Q: The target is a DUF86 domain-containing protein from Oceanospirillales: MTDVELAIIDQFIVRFSKLQDAMGAKLFPNVLALTQEHGDLPTFIDKVNKLEKIGAIESASAWLRLREMRNQFAHDYPDDPEIQAGLLNKAYGMADDLLDCLSHIKVFSEPYRAM

The starting binder is a nanobody: QVQLVESGGGVVQPGRSLRLSCAASGSLSSYNFIGWYRQAPGKQRELVASILVAGDTTNYADSVKGRFTISRDNSKNTMYLQMNSLKPEDTAVYYCYAFSPSRFSPRRYKPYDYWGQGTQVTVSS

A model of the two together, with the target as the first chain:
């Protein structure tokens, strides 16, 4: 993998992390407030589990797994082409999963918007 | 496709009650969101009450909390809106609604939804 390709992956992970953090810090609490489900949820994990229960996201465990996978990219990349190719494929799958979740929760929220 | 048919509207005096029914031709349990909207003359359609089906969680507009109750009977594929202590401000056409996010391509969702044709509720002295 070239230095340019490694830089692209690093930029992807920065942008992925910013989007996922914005979803967790802003979007998720806003959806819970919109649906009047925001009370008695002291932890972030409690909030994610509630979003699954009401159908706003399909899987709390899948969301949390994306965060764990993101943290793996925060470590040094092994200098091994097969491992680096595997990380690139994983990055594409993570992007798909995050955008799928974002699409789902945006559409889920539509009945609550003014018509 | 599901057809939604409202009934139970009418003209009543302030302080009285009405119960609206929404009969569905198919299973309401297959939707993510079911509920009631209303539209008064010259106003936008607004959400009144809803059930998030997966969690069986109800939600109400602030203007109707404590007065209106949404419920359903899955064996009859029917949902209800019990409207107590009616006010002239509740005068509107009431619509039942069923909604789900639907995957239409990889990584994309869109609304899959149906509306009833509406039933008039008039609260007048």
């Amino acid at each position: 993998m070239t230095d340019v390709e490694l830089a692209i992956i690093d930029q992807f992970i920065v942008r992925f992390s910013k989007l996922q953090d914005a979803m967790g810090a802003k979007l998720f609490p806003n959806v819970l407030a919109l649906t009047q489900e925001h009370g008695d949820l002291p932890t972030f994990i409690d909030k994610v589990n509630k979003l699954e229960k009401i159908g706003a996201i399909e899987s709390a465990s899948a969301w949390l797994r994306l965060r764990e996978m993101r943290n793996q990219f925060a470590h040094d990349y092994p200098d091994d082409p097969e491992i680096q190719a595997g990380l690139l494929n994983k990055a594409y799958g993570m992007a798909d999963d995050l955008l799928d979740c974002l699409s789902h929760i945006k559409v889920f929220s539509e009945p609550y918007r003014a018509m | 496709q599901v057809q939604l048919v409202e009934s139970g509207g009418g003209v009543v005096q302030p302080g009285r009650s009405l119960r609206l029914s929404c009969a569905a031709s198919g299973s309401l349990s297959s939707y993510n969101f079911i509920g009631w909207y209303r539209q008064a003359p010259g106003k936008q359609r607004e959400l009144v009450a809803s059930i998030l089906v997966a969690g069986d969680t109800t939600n109400y507009a602030d203007s109707v909390k404590g007065r209106f109750t949404i419920s359903r009977d899955n064996s009859k594929n029917t949902m209800y809106l019990q409207m107590n202590s009616l006010k002239p401000e509740d005068t509107a056409v009431y619509y039942c609604y069923a909604f789900s996010p639907s995957r239409f391509s990889p990584r994309r969702y869109k609304p899959y939804d149906y509306w009833g044709q509406g039933t008039q509720v008039t609260v007048s002295s």

Where do they meet?

A: On a mostly helical site. The binder's CDR loops and part of its framework cover target Ile54, Val107, Phe108, Pro111, Tyr112 and Met115, while CDR3 also reaches the acidic Glu58, Asp96 and Asp100. Numbering is sequential along each chain, not by an antibody scheme. All structures and outcomes here are computed, so experiments might show otherwise.

Q: In the binder, CDR1's Asn32 rests against target Phe108, and CDR3's Lys110 grazes target Val107. Would Asn32→Ile with Lys110→Glu help or hurt?

A: Hurt badly, by prediction. The variant has no reliable placement on the target, and the modest original contacts don't explain why.

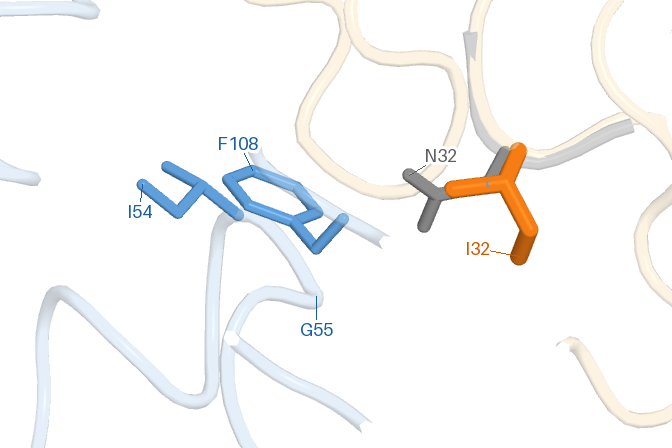
Asn32→Ile near target Ile54, Gly55 and Phe108, with the old side chain gray, the new one orange and target residues blue. Only one of the repeated predictions is pictured each time, with dashes for its possible hydrogen bonds; some don't hold up in repeat predictions, and the text doesn't count them.

Q: In CDR3, Phe99 lies against target Val107, Phe108 and Pro111, and Arg107 forms a salt bridge with target Asp96. Which way, if any, would Phe99→Lys with Arg107→Gly move binding?

A: Sharply downward in the model, with no dependable pose. Putting a charge on that hydrophobic patch is a plausible cause, though the substitutions aren't separated.

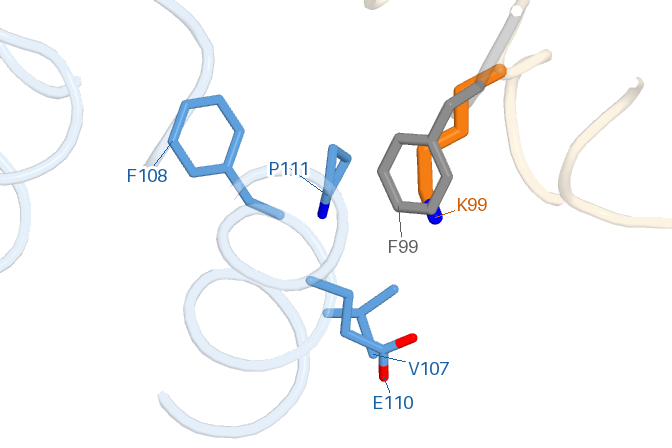
Phe99→Lys beside target Val107, Phe108, Glu110 and Pro111.

Q: CDR1's Phe33 contacts target Pro111 and Tyr112. CDR3's Tyr109 hydrogen-bonds to target Glu58 and lies along Ser103, His104 and Val107. Does Phe33→Leu with Tyr109→Asn outperform the start?

A: No, it is predicted to fall far short, and its position is uncertain. Replacing both aromatic rings probably removes too much packing surface.

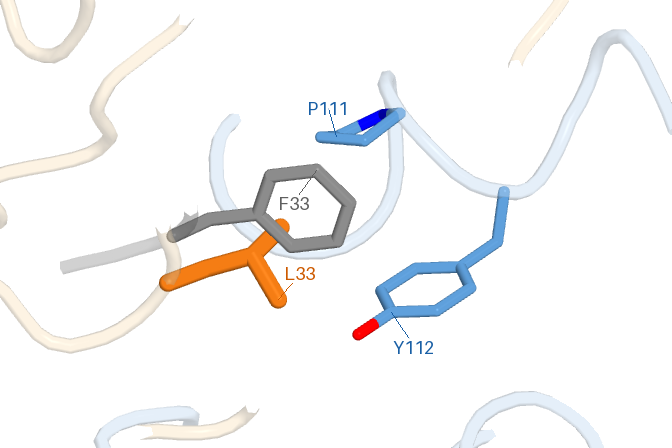
Phe33→Leu beside target Pro111 and Tyr112.

Q: Would Asn32→Phe, next to target Phe108, help or hurt alongside Gly55→Arg, at a CDR2 position with no lasting contact?

A: It is expected to hurt greatly. No convincing complex emerges. Either larger side chain might crowd its surroundings, but that is conjecture.

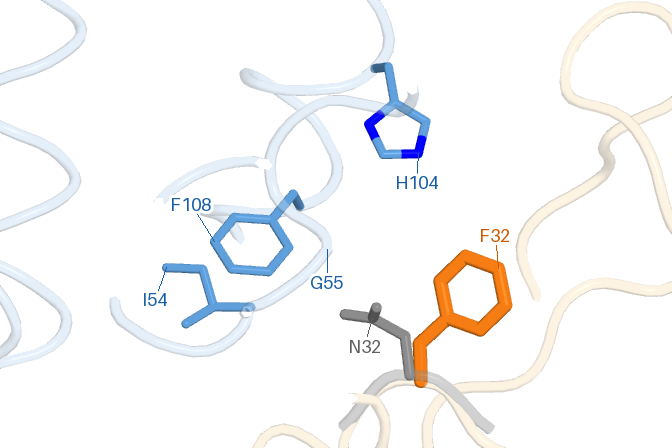
Asn32→Phe near target Ile54, Gly55, His104 and Phe108.

Q: Binder Phe104, in CDR3, has no steady partner on the target. Where would Phe104→Val, together with Asn32→Ile beside target Phe108, move binding?

A: Upward, the model says, making this the current lead. Ile32 still meets target Phe108, and binder Tyr109 gains contact with target Asp100. A nonpolar side chain may suit Phe108's ring, but Ile32 also appears in the poor first trial, so its company matters and neither substitution earns sole credit.

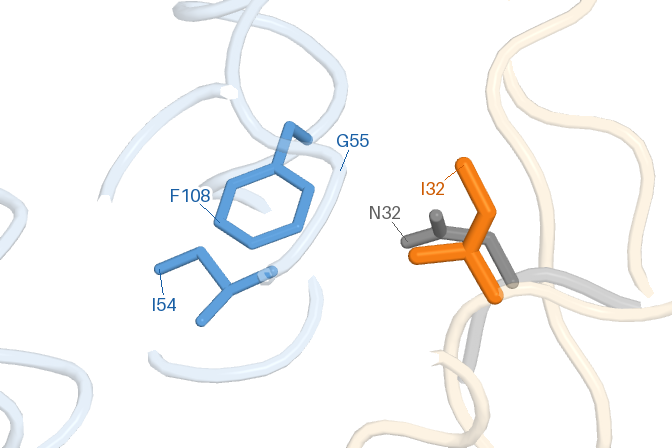
Asn32→Ile near target Ile54, Gly55 and Phe108.

Q: In this lead, binder Arg107 touches target Ala95 and Leu99, pairs with Asp96, and makes backbone hydrogen bonds to Asp100 and Ser103. Its neighbor Pro106 brushes target Asp100. Does Pro106→Val with Arg107→Ser bind better?

A: No, far worse by prediction, without a trustworthy pose. Losing proline's rigidity might alter CDR3's shape, though either substitution could be responsible.

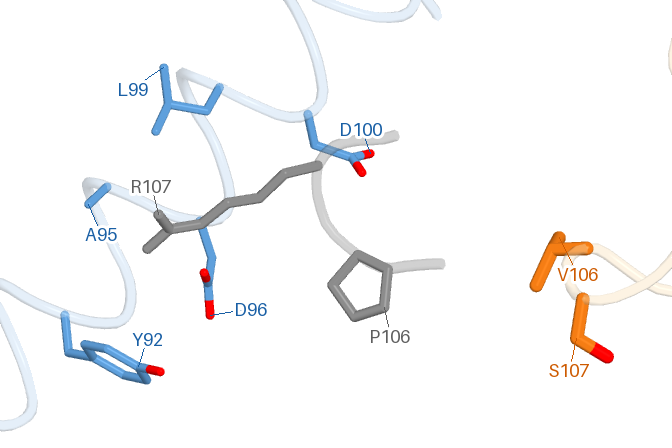
Arg107→Ser and Pro106→Val near target Ala95, Asp96, Leu99 and Asp100.

Q: CDR2's Asn59 hydrogen-bonds to the backbone of target Leu34 and touches Gln36 and Tyr112. Would Asn59→His help or hurt with Tyr109→Ile, which replaces target Glu58's partner?

A: Hurt, in the model. His59 keeps only target Gln36, and Ile109 only His104 and Val107. Binder Arg107 trades target Asp96 for Asp97 and loses its Leu99 contact and Asp100 hydrogen bond. Binder Arg103 gains a salt bridge to target Glu58, and Ile32 reaches target Gly55, but these apparently cannot replace the lost hydrogen bonds and packing.

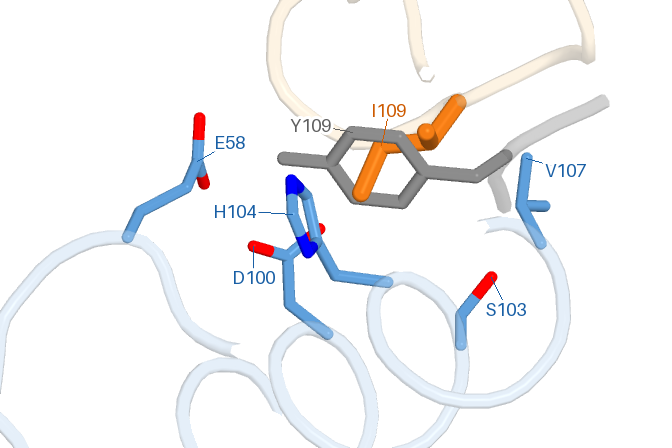
Tyr109→Ile among target Glu58, Asp100, Ser103, His104 and Val107.

Q: CDR2's Thr58 skims target Gln36, and binder Phe99 covers the hydrophobic patch. In what direction would Thr58→Val with Phe99→Trp take binding?

A: Steeply downward, as computed, leaving no clear binding mode. Tryptophan may fit the patch poorly despite being aromatic, although Val58 could also contribute.

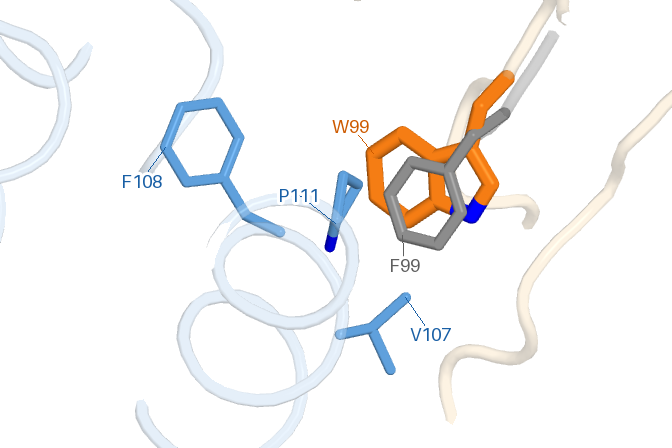
Phe99→Trp beside target Val107, Phe108 and Pro111.

Q: Asn59→Ile and Arg107→Ile replace the binder's polar links to target Leu34 and Asp96. Does this variant outperform the current lead?

A: No, its predicted binding is much poorer, and it cannot be placed reliably. Isoleucine cannot supply asparagine's side-chain hydrogen bond, and its branching might constrain CDR3 at position 107.

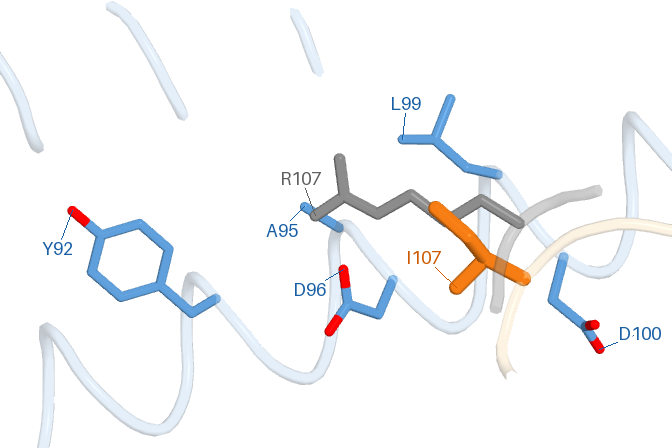
Arg107→Ile near target Tyr92, Ala95, Asp96, Leu99 and Asp100.

Q: Binder Arg108 lightly touches target Asp100 and Ser103. Would Arg108→Leu help or hurt, combined with Phe99→Leu on the hydrophobic patch?

A: Hurt severely, the prediction says, with no settled pose. Hydrophobicity alone may not replace Phe99's flat ring, though Leu108's share is unknown.

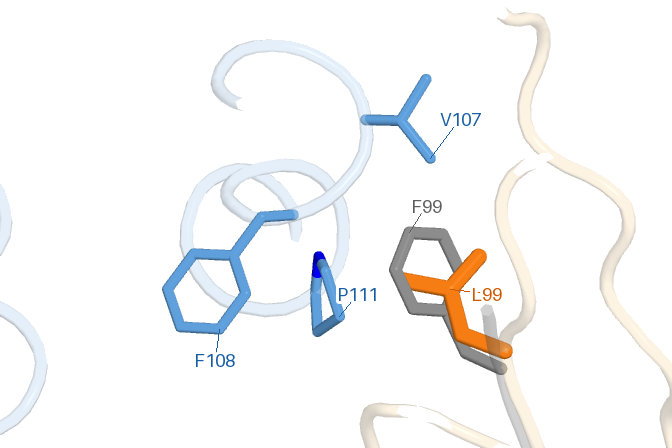
Phe99→Leu beside target Val107, Phe108 and Pro111.

Q: CDR2's Ala54 just reaches target Lys53. Which way would binding move with Ala54→Gly plus Arg107→Gly, at the salt bridge to target Asp96?

A: Neither way; predicted binding stays about level. Gly54 grazes target Lys53 and Ile54, while binder Leu47 loses target Tyr112. Gly107 keeps the backbone hydrogen bonds to target Asp100 and Ser103, suggesting that the arginine side chain is dispensable. The current lead stands.

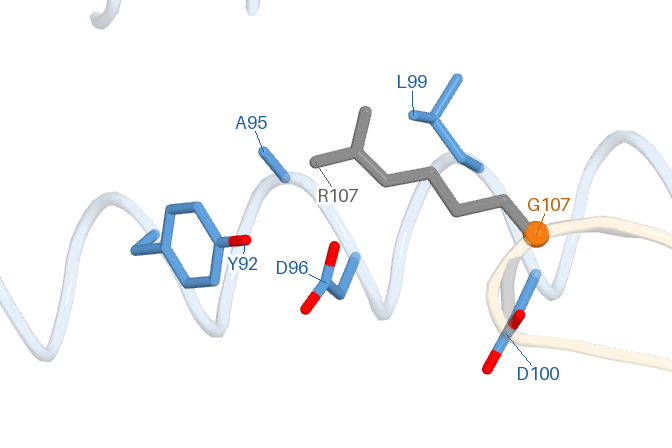
Arg107→Gly near target Tyr92, Ala95, Asp96, Leu99 and Asp100.

Q: Binder Phe33 and CDR3's Tyr97 both press on target Pro111. Does Phe33→Trp with Tyr97→Gly beat the current lead?

A: No, it underperforms heavily in the model. Trp33 retains target Pro111 and Tyr112, and Ile32 gains target Gly55, but Gly97 makes no stable contact. In the binder's framework, Tyr37 loses its hydrogen bond to target Pro111's backbone, and Leu47 leaves target Tyr112. Enlarging one ring while deleting another probably disturbs this cluster.

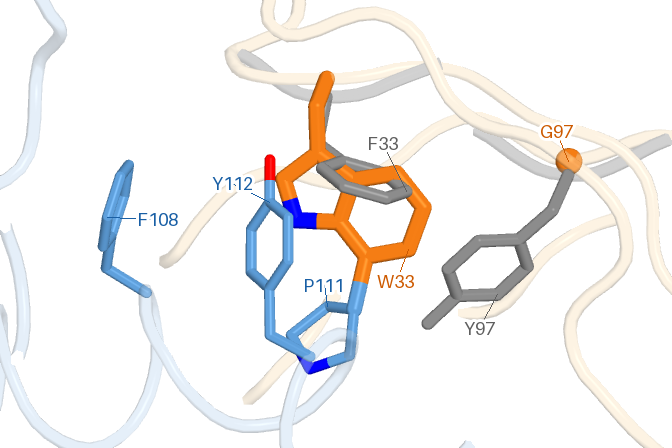
Phe33→Trp and Tyr97→Gly around target Phe108, Pro111 and Tyr112.

Q: Would Arg107→Gly, opposite target Asp96, help or hurt with Lys110→Glu, at the edge of target Val107?

A: Help, by prediction, and both substitutions join the current lead. Gly107 keeps a backbone hydrogen bond to target Asp100, and Glu110 still only grazes Val107, so contacts don't explain the gain. Glycine may allow a favorable loop shape. Each substitution also appears in a much poorer variant, so the benefit seems to depend on context.

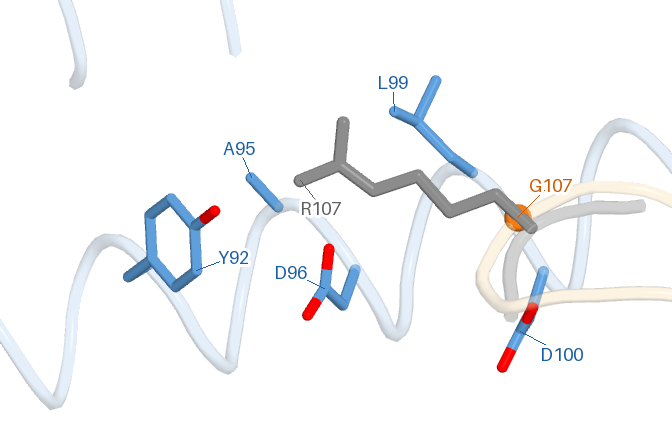
Arg107→Gly near target Tyr92, Ala95, Asp96, Leu99 and Asp100.

Q: CDR3's Asp113 has no regular target contact. Where would Asp113→Glu send binding, paired with Phe99→Lys on the hydrophobic patch?

A: Far downward, as modelled. The binder adopts a different pose, with Lys99 touching target Asp79 and hydrogen-bonding to its backbone, while Glu113 remains unengaged. This again suggests that the patch disfavors a charge.

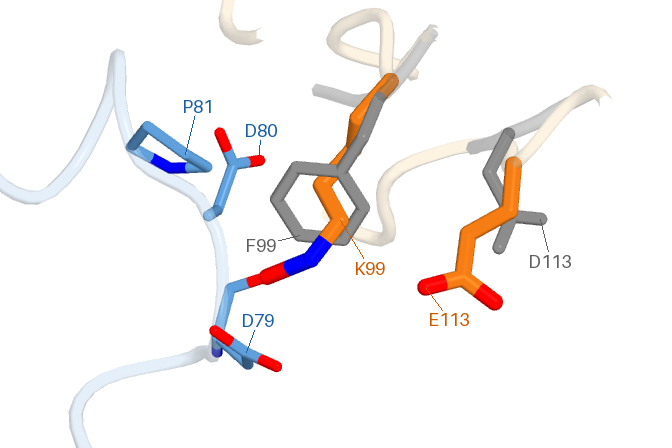
Phe99→Lys and Asp113→Glu with target Asp79, Asp80 and Pro81.

Q: CDR2's Leu52 nestles among target Thr35, Ile54 and Phe108, while binder Pro106 brushes target Asp100. Does Leu52→Phe with Pro106→Trp outperform the current lead?

A: No, it is expected to bind far worse, and no credible pose appears. Phenylalanine may overfill leucine's space, or tryptophan may reshape CDR3.

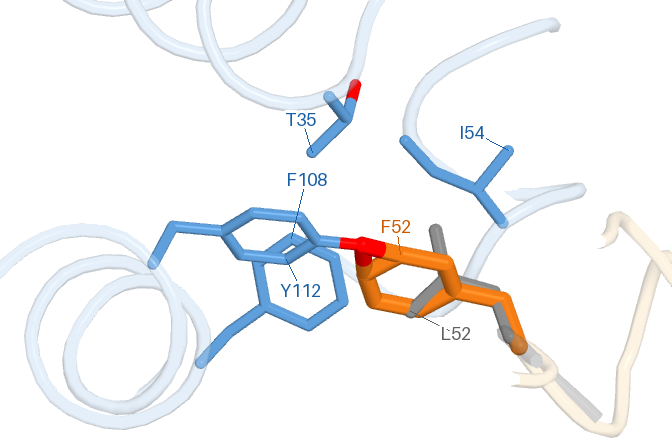
Leu52→Phe among target Thr35, Ile54, Phe108 and Tyr112.

Q: The binder's own Pro111, in CDR3, rests on target Val107. Would Pro111→Lys help or hurt with Leu52→Gln, in the niche beside target Ile54?

A: Hurt greatly, by prediction. Gln52 touches target Ile54 and hydrogen-bonds to its backbone but gives up Thr35 and Phe108. Lys111 exchanges target Val107 for a salt bridge with target Glu110. Binder Gln44 and Leu47 also lose target Met115 and Tyr112, respectively. The new polar bonds seem a poor trade for that packing.

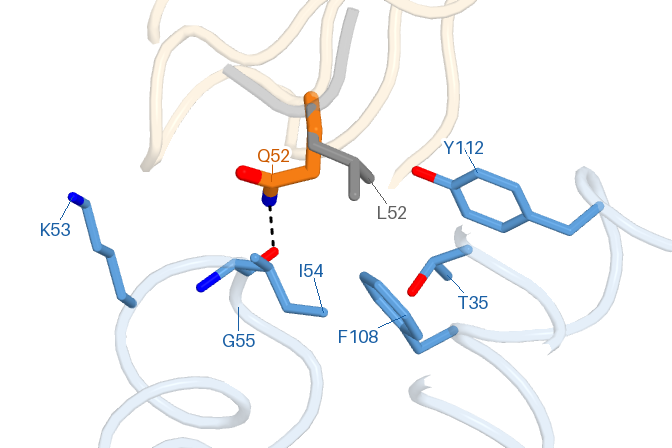
Leu52→Gln among target Thr35, Ile54, Phe108 and Tyr112.

Q: Which design is best overall?

A: The one carrying Asn32→Ile, Phe104→Val, Arg107→Gly and Lys110→Glu: QVQLVESGGGVVQPGRSLRLSCAASGSLSSYIFIGWYRQAPGKQRELVASILVAGDTTNYADSVKGRFTISRDNSKNTMYLQMNSLKPEDTAVYYCYAFSPSRVSPGRYEPYDYWGQGTQVTVSS

It is predicted to bind far better than the start, with moderate confidence in its interface.

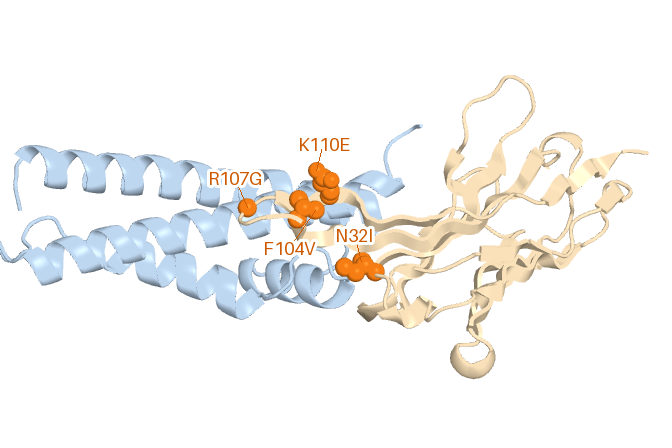
The final complex, with the target pale blue, the binder pale orange and side chains that differ from the start as orange spheres.

Q: What does this target want from a binder?

A: The predictions favor closely fitted nonpolar cover for target Ile54, Val107, Phe108, Pro111 and Tyr112. The binder supplies it through rings at Phe33, Tyr97 and Phe99, aliphatic Ile32 and Leu52, and Pro101 and Pro111, supported by framework Tyr37 and Leu47. Around that core, they favor hydrogen bonds from binder Asn59 and Tyr109, while position 107 can contribute through its backbone alone.

They disfavor charged or polar replacements in the core, resizing its side chains, and losing binder Pro106. Because every trial pairs two substitutions, these preferences are inferences, best supported at Phe99, where every variant tried is predicted to bind far worse.